# Nanobody design against DNA-binding protein G5P

The target was the DNA-binding protein G5P, and the sequence used may represent a single domain of it. The binding site consisted mainly of strands and loops, with a short helical stretch, and mixed charged and polar side chains with aromatic and aliphatic ones.

Target sequence: MSVKVTVLKNEIDERGGSFKNDAGDNVEYTTRKQKAKLETGGFAYPFDVRLDKGQPGYPEGEYELDIESMLQVNKGVASLSKFTVLRPLHKAAPRAATP

The binder was a nanobody (VHH) of 124 residues, with variable loops CDR1, CDR2 and CDR3.

Starting design: EVQLLESGGGEVQPGGSLRLSCAASGFTVSRNSMSWYRQAPGKQREWVSTIQPSGSTFYAESVKGRFTISRDNAKNTLYLQMSSLRAEDTAVYYCAKRDDNDYYDYDSDDNYYWGQGTLVTVKP

Modelled complex:
Amino acid sequence: MSVKVTVLKNEIDERGGSFKNDAGDNVEYTTRKQKAKLETGGFAYPFDVRLDKGQPGYPEGEYELDIESMLQVNKGVASLSKFTVLRPLHKAAPRAATP
Amino acid sequence: EVQLLESGGGEVQPGGSLRLSCAASGFTVSRNSMSWYRQAPGKQREWVSTIQPSGSTFYAESVKGRFTISRDNAKNTLYLQMSSLRAEDTAVYYCAKRDDNDYYDYDSDDNYYWGQGTLVTVKP
């Protein structure tokens, strides 16, 4: 039904480097990832949560993968963003305003 | 063809407010991670704020509680509401969309689409 992602560690694995692009310019880059587990169809897979620049990491815990938010269509081809979007998988019922 | 057009910059007194706009075309703002960056004279471009497709928002520590990122899906427009402005907020502000096609595995400035920027000047 849903795709579950469990964030296994609070730590962000942040790596950086540089390279020369096709125009000969130095390009600096950063990747920011958290170790996770993805579960779907009765299987579990190692999974890296790729974070946006500046984004704080997700706390350890269980989430749903927000597939619709990751869905892209470019030149008629559907794909999923490599940058992960998660929703909390908590069933907390707040005491205020929410039905 | 992705296009980003910032507007709303100007001069303000300290403590003042401005709202920046970024009109987007060639893609849907609400389905993309959208960001604001700024660059003060003589400094490197710095990240200010991001809104994800989920609606989650993130802010640089220097602007938390003073700036609010938002979007209007009907107008396909990204906003930055700035309040309690300070002299150190003086910069050219840029709207940015990350190019997250299948063609790249890294996050760098070359993998973003940038607008032309809008100047915000907070008088000393």

All structures and binding outcomes described here were computed, and none was measured. Residues were numbered sequentially along each chain, not by an antibody scheme. Each step was built on and compared with the parent, meaning the best design up to that point.

1. Binder serine 33 in CDR1, which hydrogen-bonded to target Asp52, was changed to asparagine. Predicted affinity increased, and this design became the parent. Asn33 kept the bond to Asp52, but the pose shifted. Binder Trp47 gained packing against target Lys53, and binder Phe58 against target Gly54. Binder Arg98 lost its salt bridge to Asp52 and moved near the like charge of target Arg50, and other polar contacts from CDR3 also disappeared. The longer amide may have let the binder settle differently against the target loop carrying Asp52, although this mixed exchange did not clearly explain the gain.

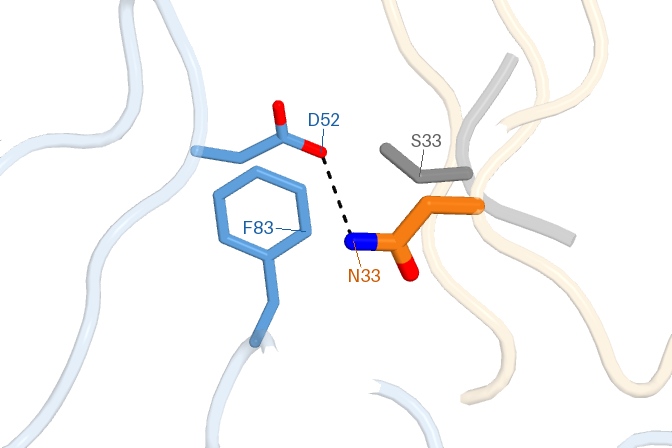
Serine 33 to asparagine, with the old side chain in gray, the new one in orange, and target Asp52 and Phe83 in blue. In every panel, a dashed line is a polar contact in that particular model; some don't hold up in repeat predictions, and the text doesn't count them.

2. Four binder changes came together: threonine 28 to phenylalanine and asparagine 33 to methionine in CDR1, phenylalanine 58 to histidine in CDR2, and aspartate 110 to tyrosine in CDR3. Asn33 had bonded to target Asp52, and Phe58 had rested on target Gly54, Gln55 and Pro56. Thr28 had only grazed target Val73, as Asp110 had target Asn21 and Val27. The result was a large predicted loss, and the parent stayed. The variant could not be placed reliably on the target. Losing a polar partner for Asp52 and a nonpolar ring beside it may have contributed, but no single change could be blamed.

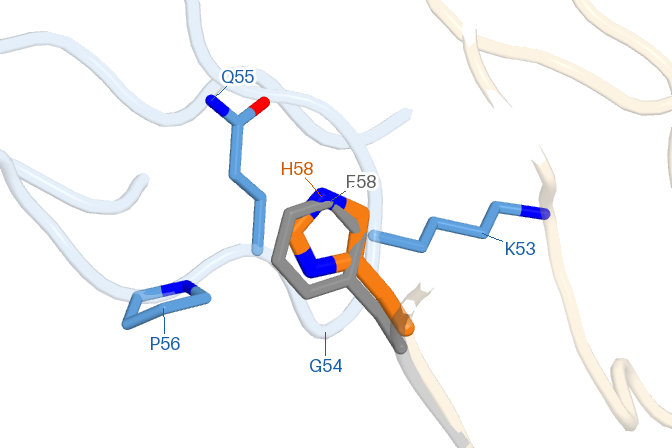
Phenylalanine 58 to histidine, with target Lys53, Gly54, Gln55 and Pro56.

3. In CDR3, binder aspartate 107 was changed to tryptophan. Its backbone had hydrogen-bonded to the backbone of target Thr30, while its carboxylate formed a salt bridge with target Lys53 and lay near target Asp52. The change was predicted to impair binding severely and was dropped. No dependable pose emerged. Tryptophan removed the possible repulsion from Asp52, but it also gave up the salt bridge, and its bulk probably disturbed the close approach of the backbones.

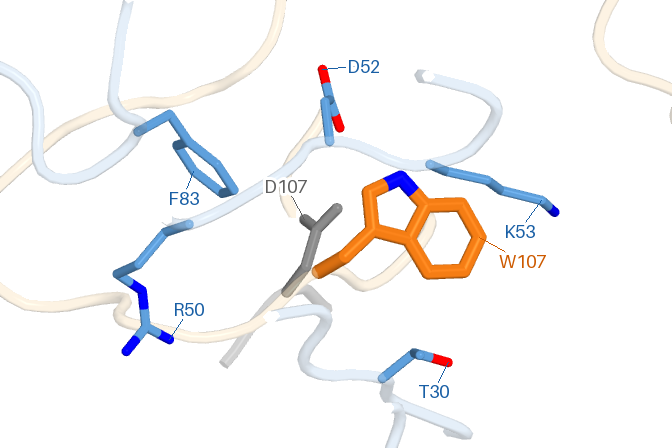
Aspartate 107 to tryptophan, with target Thr30, Arg50, Asp52, Lys53 and Phe83.

4. Binder glycine 26, a CDR1 residue in marginal contact with target Lys75, was changed to leucine. Predicted affinity was about the same, so the parent was retained. Leu26 made no more of that contact than glycine had. The position seemed to lie at the rim of the interface, where a larger side chain had room but little to engage.

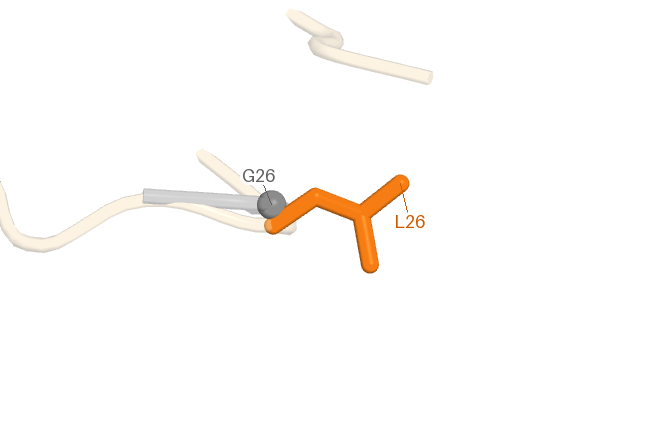
Glycine 26 to leucine, with the old binder laid onto the new pose and no target residue near enough to be drawn.

5. Binder tyrosine 106 in CDR3 was changed to glycine. Its ring had packed against target Phe19 and Tyr29, and its backbone had hydrogen-bonded to target Arg50. Predicted affinity decreased, and tyrosine was kept. Gly106 only brushed target Tyr29, Thr30, Thr31 and Arg50. Removing the ring probably left the target's aromatic patch uncovered, and glycine may also have made the loop more flexible.

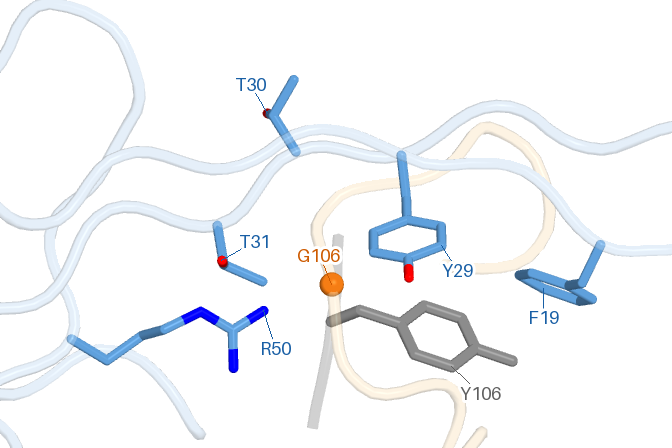
Tyrosine 106 to glycine, with target Phe19, Tyr29, Thr30, Thr31 and Arg50.

6. This step combined binder threonine 28 to tyrosine, phenylalanine 58 to histidine, aspartate 100 to leucine and aspartate 107 to leucine. Thr28 had skimmed target Val73, and Phe58 had covered target Gly54 to Pro56. In CDR3, Asp100 had hydrogen-bonded to target Gln72 and the Lys82 backbone while lying against Ser81 and Lys82. Asp107 had held target Thr30 and Lys53. Together the changes were predicted to be very damaging, and none was carried forward. The binding geometry became uncertain. Leucine side chains could replace neither hydrogen bonds nor a salt bridge, which offered a plausible cause, though the individual effects were not separated.

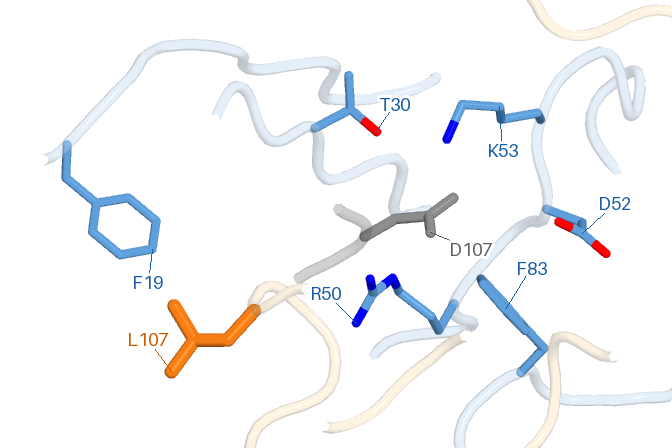
Aspartate 107 to leucine, with the variant laid onto the earlier pose beside target Phe19, Thr30, Arg50, Asp52, Lys53 and Phe83.

7. Binder threonine 28, with its faint contact to target Val73, was changed on its own to valine. The change was predicted to be tolerated, without an advantage, and was not adopted. Val28 made a backbone hydrogen bond to target Asn74. Valine has nearly the shape of threonine, so the result suggested that the hydroxyl contributed little.

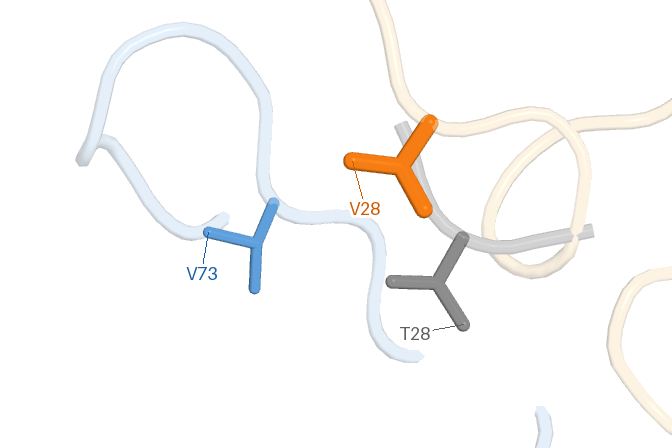
Threonine 28 to valine, with target Val73.

8. The binder's CDR3 received four changes: aspartate 102 to glutamine, tyrosine 104 to valine, tyrosine 112 to asparagine and tyrosine 113 to leucine. The backbones of Asp102 and Tyr104 had hydrogen-bonded to target Lys82. Tyr112 had lightly touched target Asp52 and Lys53, and Tyr113 had no persistent contact. The set gave a predicted gain, and all four entered the new parent. Gln102 bonded to the backbone of target Leu80 and Ser81 and lay against Lys82, while the Val104 backbone bonded to target Arg50. Neither Asn112 nor Leu113 engaged the target steadily. Elsewhere, binder Arg98 left target Arg50 and Phe83 and recovered its salt bridge to target Asp52. A better-seated CDR3 was a possible explanation, but the credit belonged to the set as a whole.

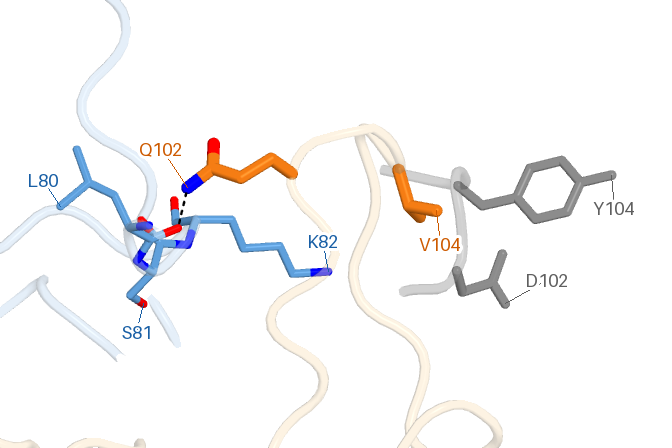
Aspartate 102 to glutamine and tyrosine 104 to valine, with the old binder laid onto the new pose beside target Leu80, Ser81 and Lys82.

9. The binder changes were threonine 28 to methionine, arginine 31 to tyrosine, serine 54 to glutamine and arginine 98 to glutamine. In CDR1, Thr28 had no lasting contact in this parent, whereas Arg31 had bonded to the backbone of target Glu68 and Leu71. Ser54 in CDR2 had grazed target Ser69 and Val85, and Arg98 in CDR3 had paired with target Asp52. Predicted affinity was much lower, and the parent stood. Tyr31 packed against target Val73 and Gln54 against Ser69 and Val85, but Gln98 scarcely reached Asp52, and Met28 found no partner. The new packing apparently failed to offset the lost polar contacts, although the cost of each change was unknown.

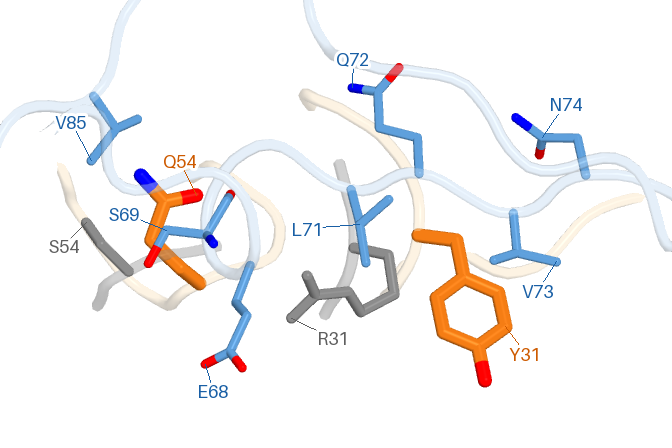
Arginine 31 to tyrosine and serine 54 to glutamine, with target Glu68, Ser69, Leu71, Gln72, Val73, Asn74 and Val85.

10. Binder tyrosine 106 was changed to threonine. In this parent its ring lay on target Phe19 and Tyr29, and its backbone bonded to target Lys82. A predicted loss followed, so Tyr106 remained. Thr106 still packed against Tyr29 and made a backbone bond to target Arg50, but the Phe19 packing was gone. Nearby, binder Ser108 lost its contacts with target Glu28 and Tyr29. New polar contacts elsewhere in CDR3 did not compensate. As with glycine, a smaller residue probably supported this stretch of loop less well than the broad ring had.

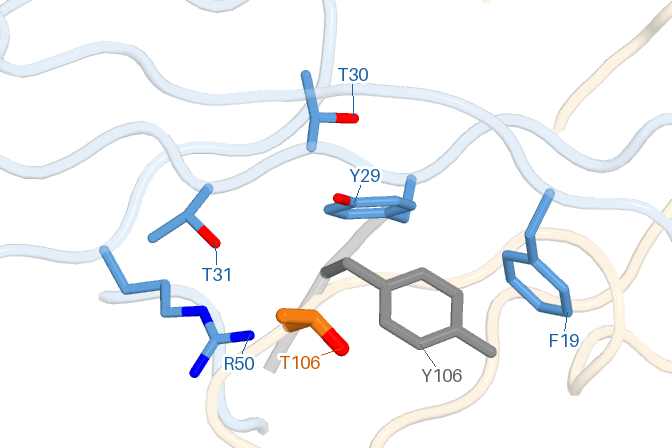
Tyrosine 106 to threonine, with target Phe19, Tyr29, Thr30, Thr31 and Arg50.

11. In CDR2, binder proline 53, which sat against Ser69 in the target's short helix, was changed to leucine. This was predicted to improve binding, and the variant became the parent. Leu53 extended the packing from Ser69 across target Met70, Leu71 and Gln72. Binder Asn33 switched its hydrogen bond from target Asp52 to Ser81, binder Gln52 switched from target Gln55 to Asp52, and binder Tyr106 lost its packing with target Phe19. The longer, branched side chain likely filled space that proline's compact ring had left open.

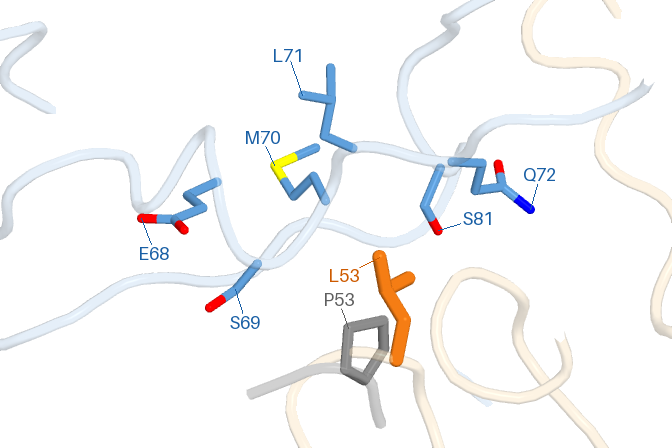
Proline 53 to leucine, with target Glu68, Ser69, Met70, Leu71, Gln72 and Ser81.

12. Binder phenylalanine 58 in CDR2, whose ring lay across target Gly54, Gln55 and Pro56, was changed to serine. Predicted affinity decreased sharply, and the change was discarded. Ser58 hydrogen-bonded to the backbone of target Lys53, but its packing shrank to Gly54, and the bonds from binder Asn33 and Gln52 returned to their previous partners. This target loop seemed to need a broad nonpolar cover, for which a new hydrogen bond was a poor substitute.

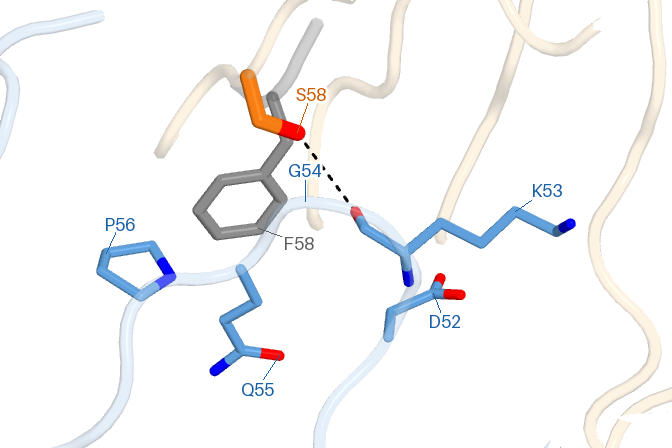
Phenylalanine 58 to serine, with target Asp52, Lys53, Gly54, Gln55 and Pro56.

13. Binder glutamine 102 in CDR3, by then simply resting against target Lys82, was changed to valine. There was no clear predicted gain or loss, and Gln102 stayed. Val102 made only glancing contact with target Leu80, Ser81 and Lys82. Binder Leu53 lost its packing with target Gln72, while binder Arg98 moved away from the like charge of target Lys53. These effects may have cancelled, or the glutamine side chain may have added little in this parent.

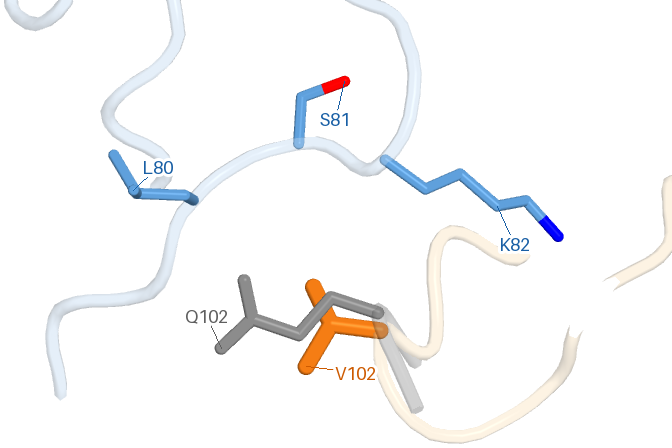
Glutamine 102 to valine, with target Leu80, Ser81 and Lys82.

14. Binder arginine 98 in CDR3 was changed to tyrosine. It had formed a salt bridge with target Asp52 while sitting near the positive charge of target Lys53. The change was predicted to be highly damaging and was not kept. Tyr98 hydrogen-bonded to target Lys82 and packed against Lys82 and Phe83, but binder Asn33 lost its bond to target Ser81. A long, positive side chain probably suited the area around Asp52 better than a neutral ring. The salt bridge may not have been the whole reason, since step 1 had lost it and still given a predicted gain.

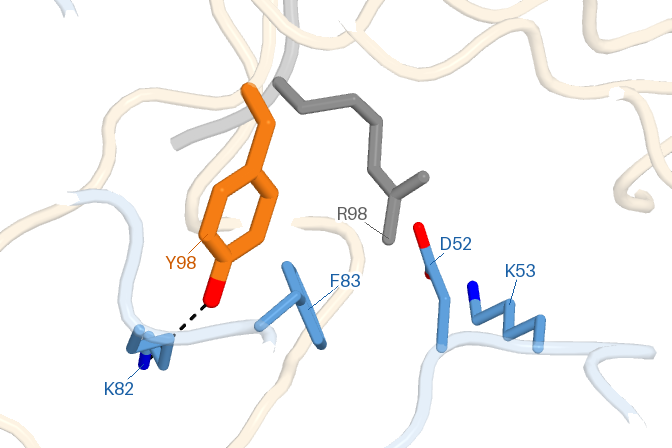
Arginine 98 to tyrosine, with target Asp52, Lys53, Lys82 and Phe83.

15. Binder asparagine 33 to serine was combined with three CDR3 changes: aspartate 99 to arginine, aspartate 100 to glycine and glutamine 102 to aspartate. Asn33 had hydrogen-bonded to target Ser81, and Asp100 to target Asn74. Asp99 had formed a salt bridge with target Lys82, against which Gln102 also lay. Predicted affinity was far lower, leaving the parent in place. Asp102 took up a salt bridge with Lys82, but Arg99 had no stable contact, and Ser33 and Gly100 only skimmed the target. Charge reversal near Lys82 and the missing hydrogen bonds were both plausible causes and could not be told apart.

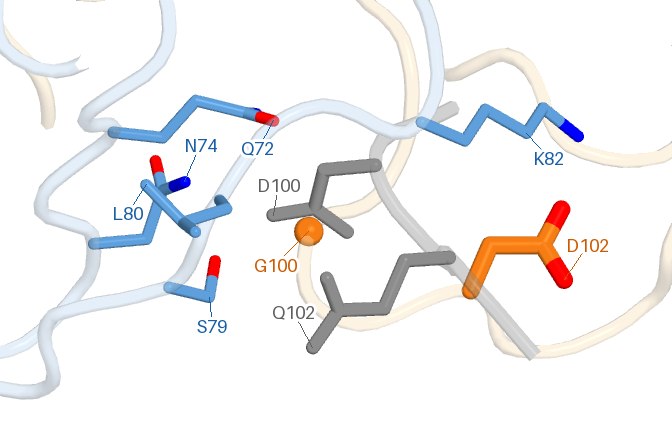
Aspartate 100 to glycine and glutamine 102 to aspartate, with target Gln72, Asn74, Ser79, Leu80 and Lys82.

16. At the base of CDR3, binder lysine 97, which just reached target Asn74, was changed to glutamate. The reversal was predicted to impair binding, and lysine was retained. Glu97 touched Asn74 just as lightly, so the contacts did not explain the result. Another negative charge may have altered the shape of an already acidic loop.

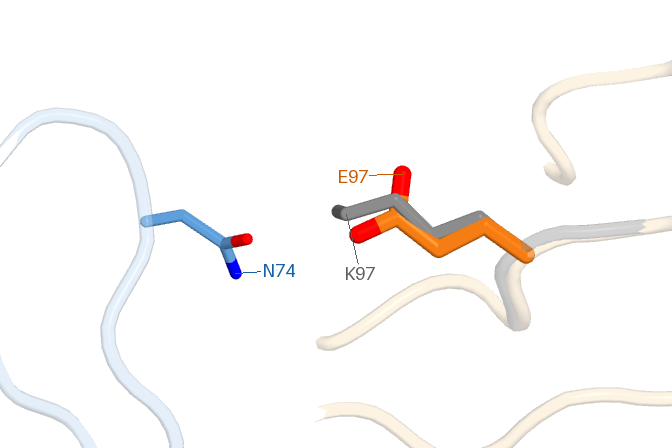
Lysine 97 to glutamate, with target Asn74.

17. Binder glutamine 52 to lysine in CDR2 came with aspartate 100 to threonine, valine 104 to glutamine and serine 108 to alanine in CDR3. Each old residue had made a hydrogen bond: Gln52 to target Asp52, Asp100 to target Asn74, the Val104 backbone to target Arg50, and Ser108 to the backbone of target Glu28. The predicted loss was large, and the set was rejected. No trustworthy pose was obtained. Lysine might have paired with Asp52, but disturbing several polar contacts at once may have outweighed any such benefit.

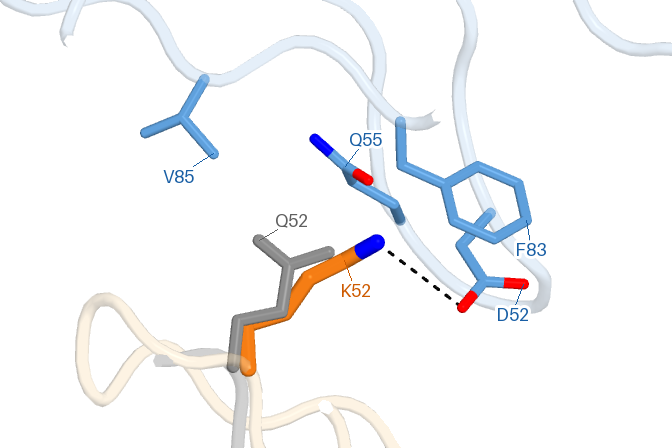
Glutamine 52 to lysine, with target Asp52, Gln55, Phe83 and Val85.

18. Binder arginine 31 in CDR1, which hydrogen-bonded to the backbone of target Leu71, was changed to lysine. Predicted affinity was essentially unchanged, and the parent was kept. Lys31 lost the bond and lay loosely beside target Leu71, Gln72 and Val73. That bond therefore appeared dispensable, at least when a long, positive side chain remained.

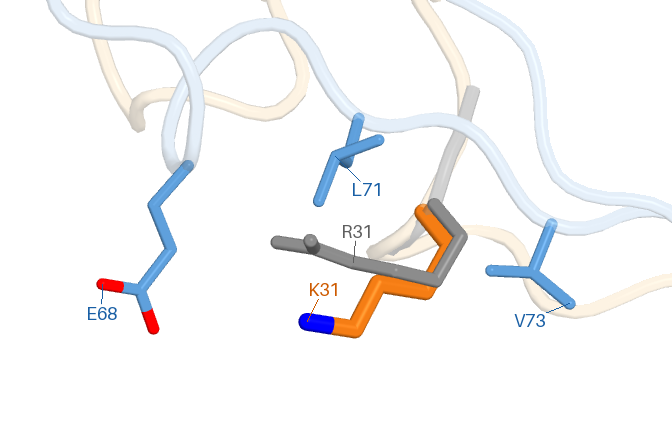
Arginine 31 to lysine, with target Glu68, Leu71 and Val73.

The best design overall came from step 11. It carried serine 33 to asparagine, proline 53 to leucine, aspartate 102 to glutamine, tyrosine 104 to valine, tyrosine 112 to asparagine and tyrosine 113 to leucine. Its predicted affinity was much higher than that of the starting design, and its interface was modelled with moderate confidence.

Final design: EVQLLESGGGEVQPGGSLRLSCAASGFTVSRNNMSWYRQAPGKQREWVSTIQLSGSTFYAESVKGRFTISRDNAKNTLYLQMSSLRAEDTAVYYCAKRDDNQYVDYDSDDNNLWGQGTLVTVKP

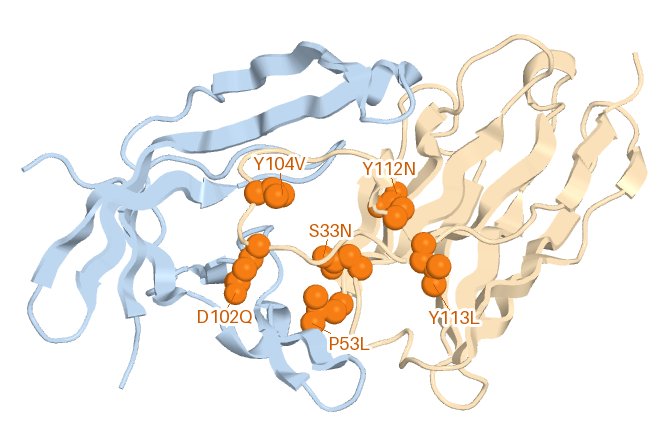
The whole final complex, with the target in pale blue, the binder in pale orange and the side chains that differ from the start as orange spheres.

Against this target, the predictions favored substantial packing side chains at three binder positions: leucine at 53 against target Ser69 to Gln72, phenylalanine at 58 over target Gly54 to Pro56, and tyrosine at 106 against target Tyr29. They also favored charges matched to the site, especially binder Arg98 beside target Asp52, and binder Asp107, which in the final design bridged to target Lys53 and Lys82 while pairing backbones with Thr30. In the binder, asparagine was preferred to serine at 33, and lysine to glutamate at 97. Binder Gln52, Asp99, Asp100 and Ser108 supplied further polar contacts, but they were changed only in groups, so the case for each was weaker.

The predictions allowed the single substitutions tried at binder positions 26, 28, 31 and 102. They disfavored shrinking the rings at 58 and 106, replacing the charges at 98 and 107 with bulky aromatics, and altering several hydrogen-bonding or salt-bridging residues at once.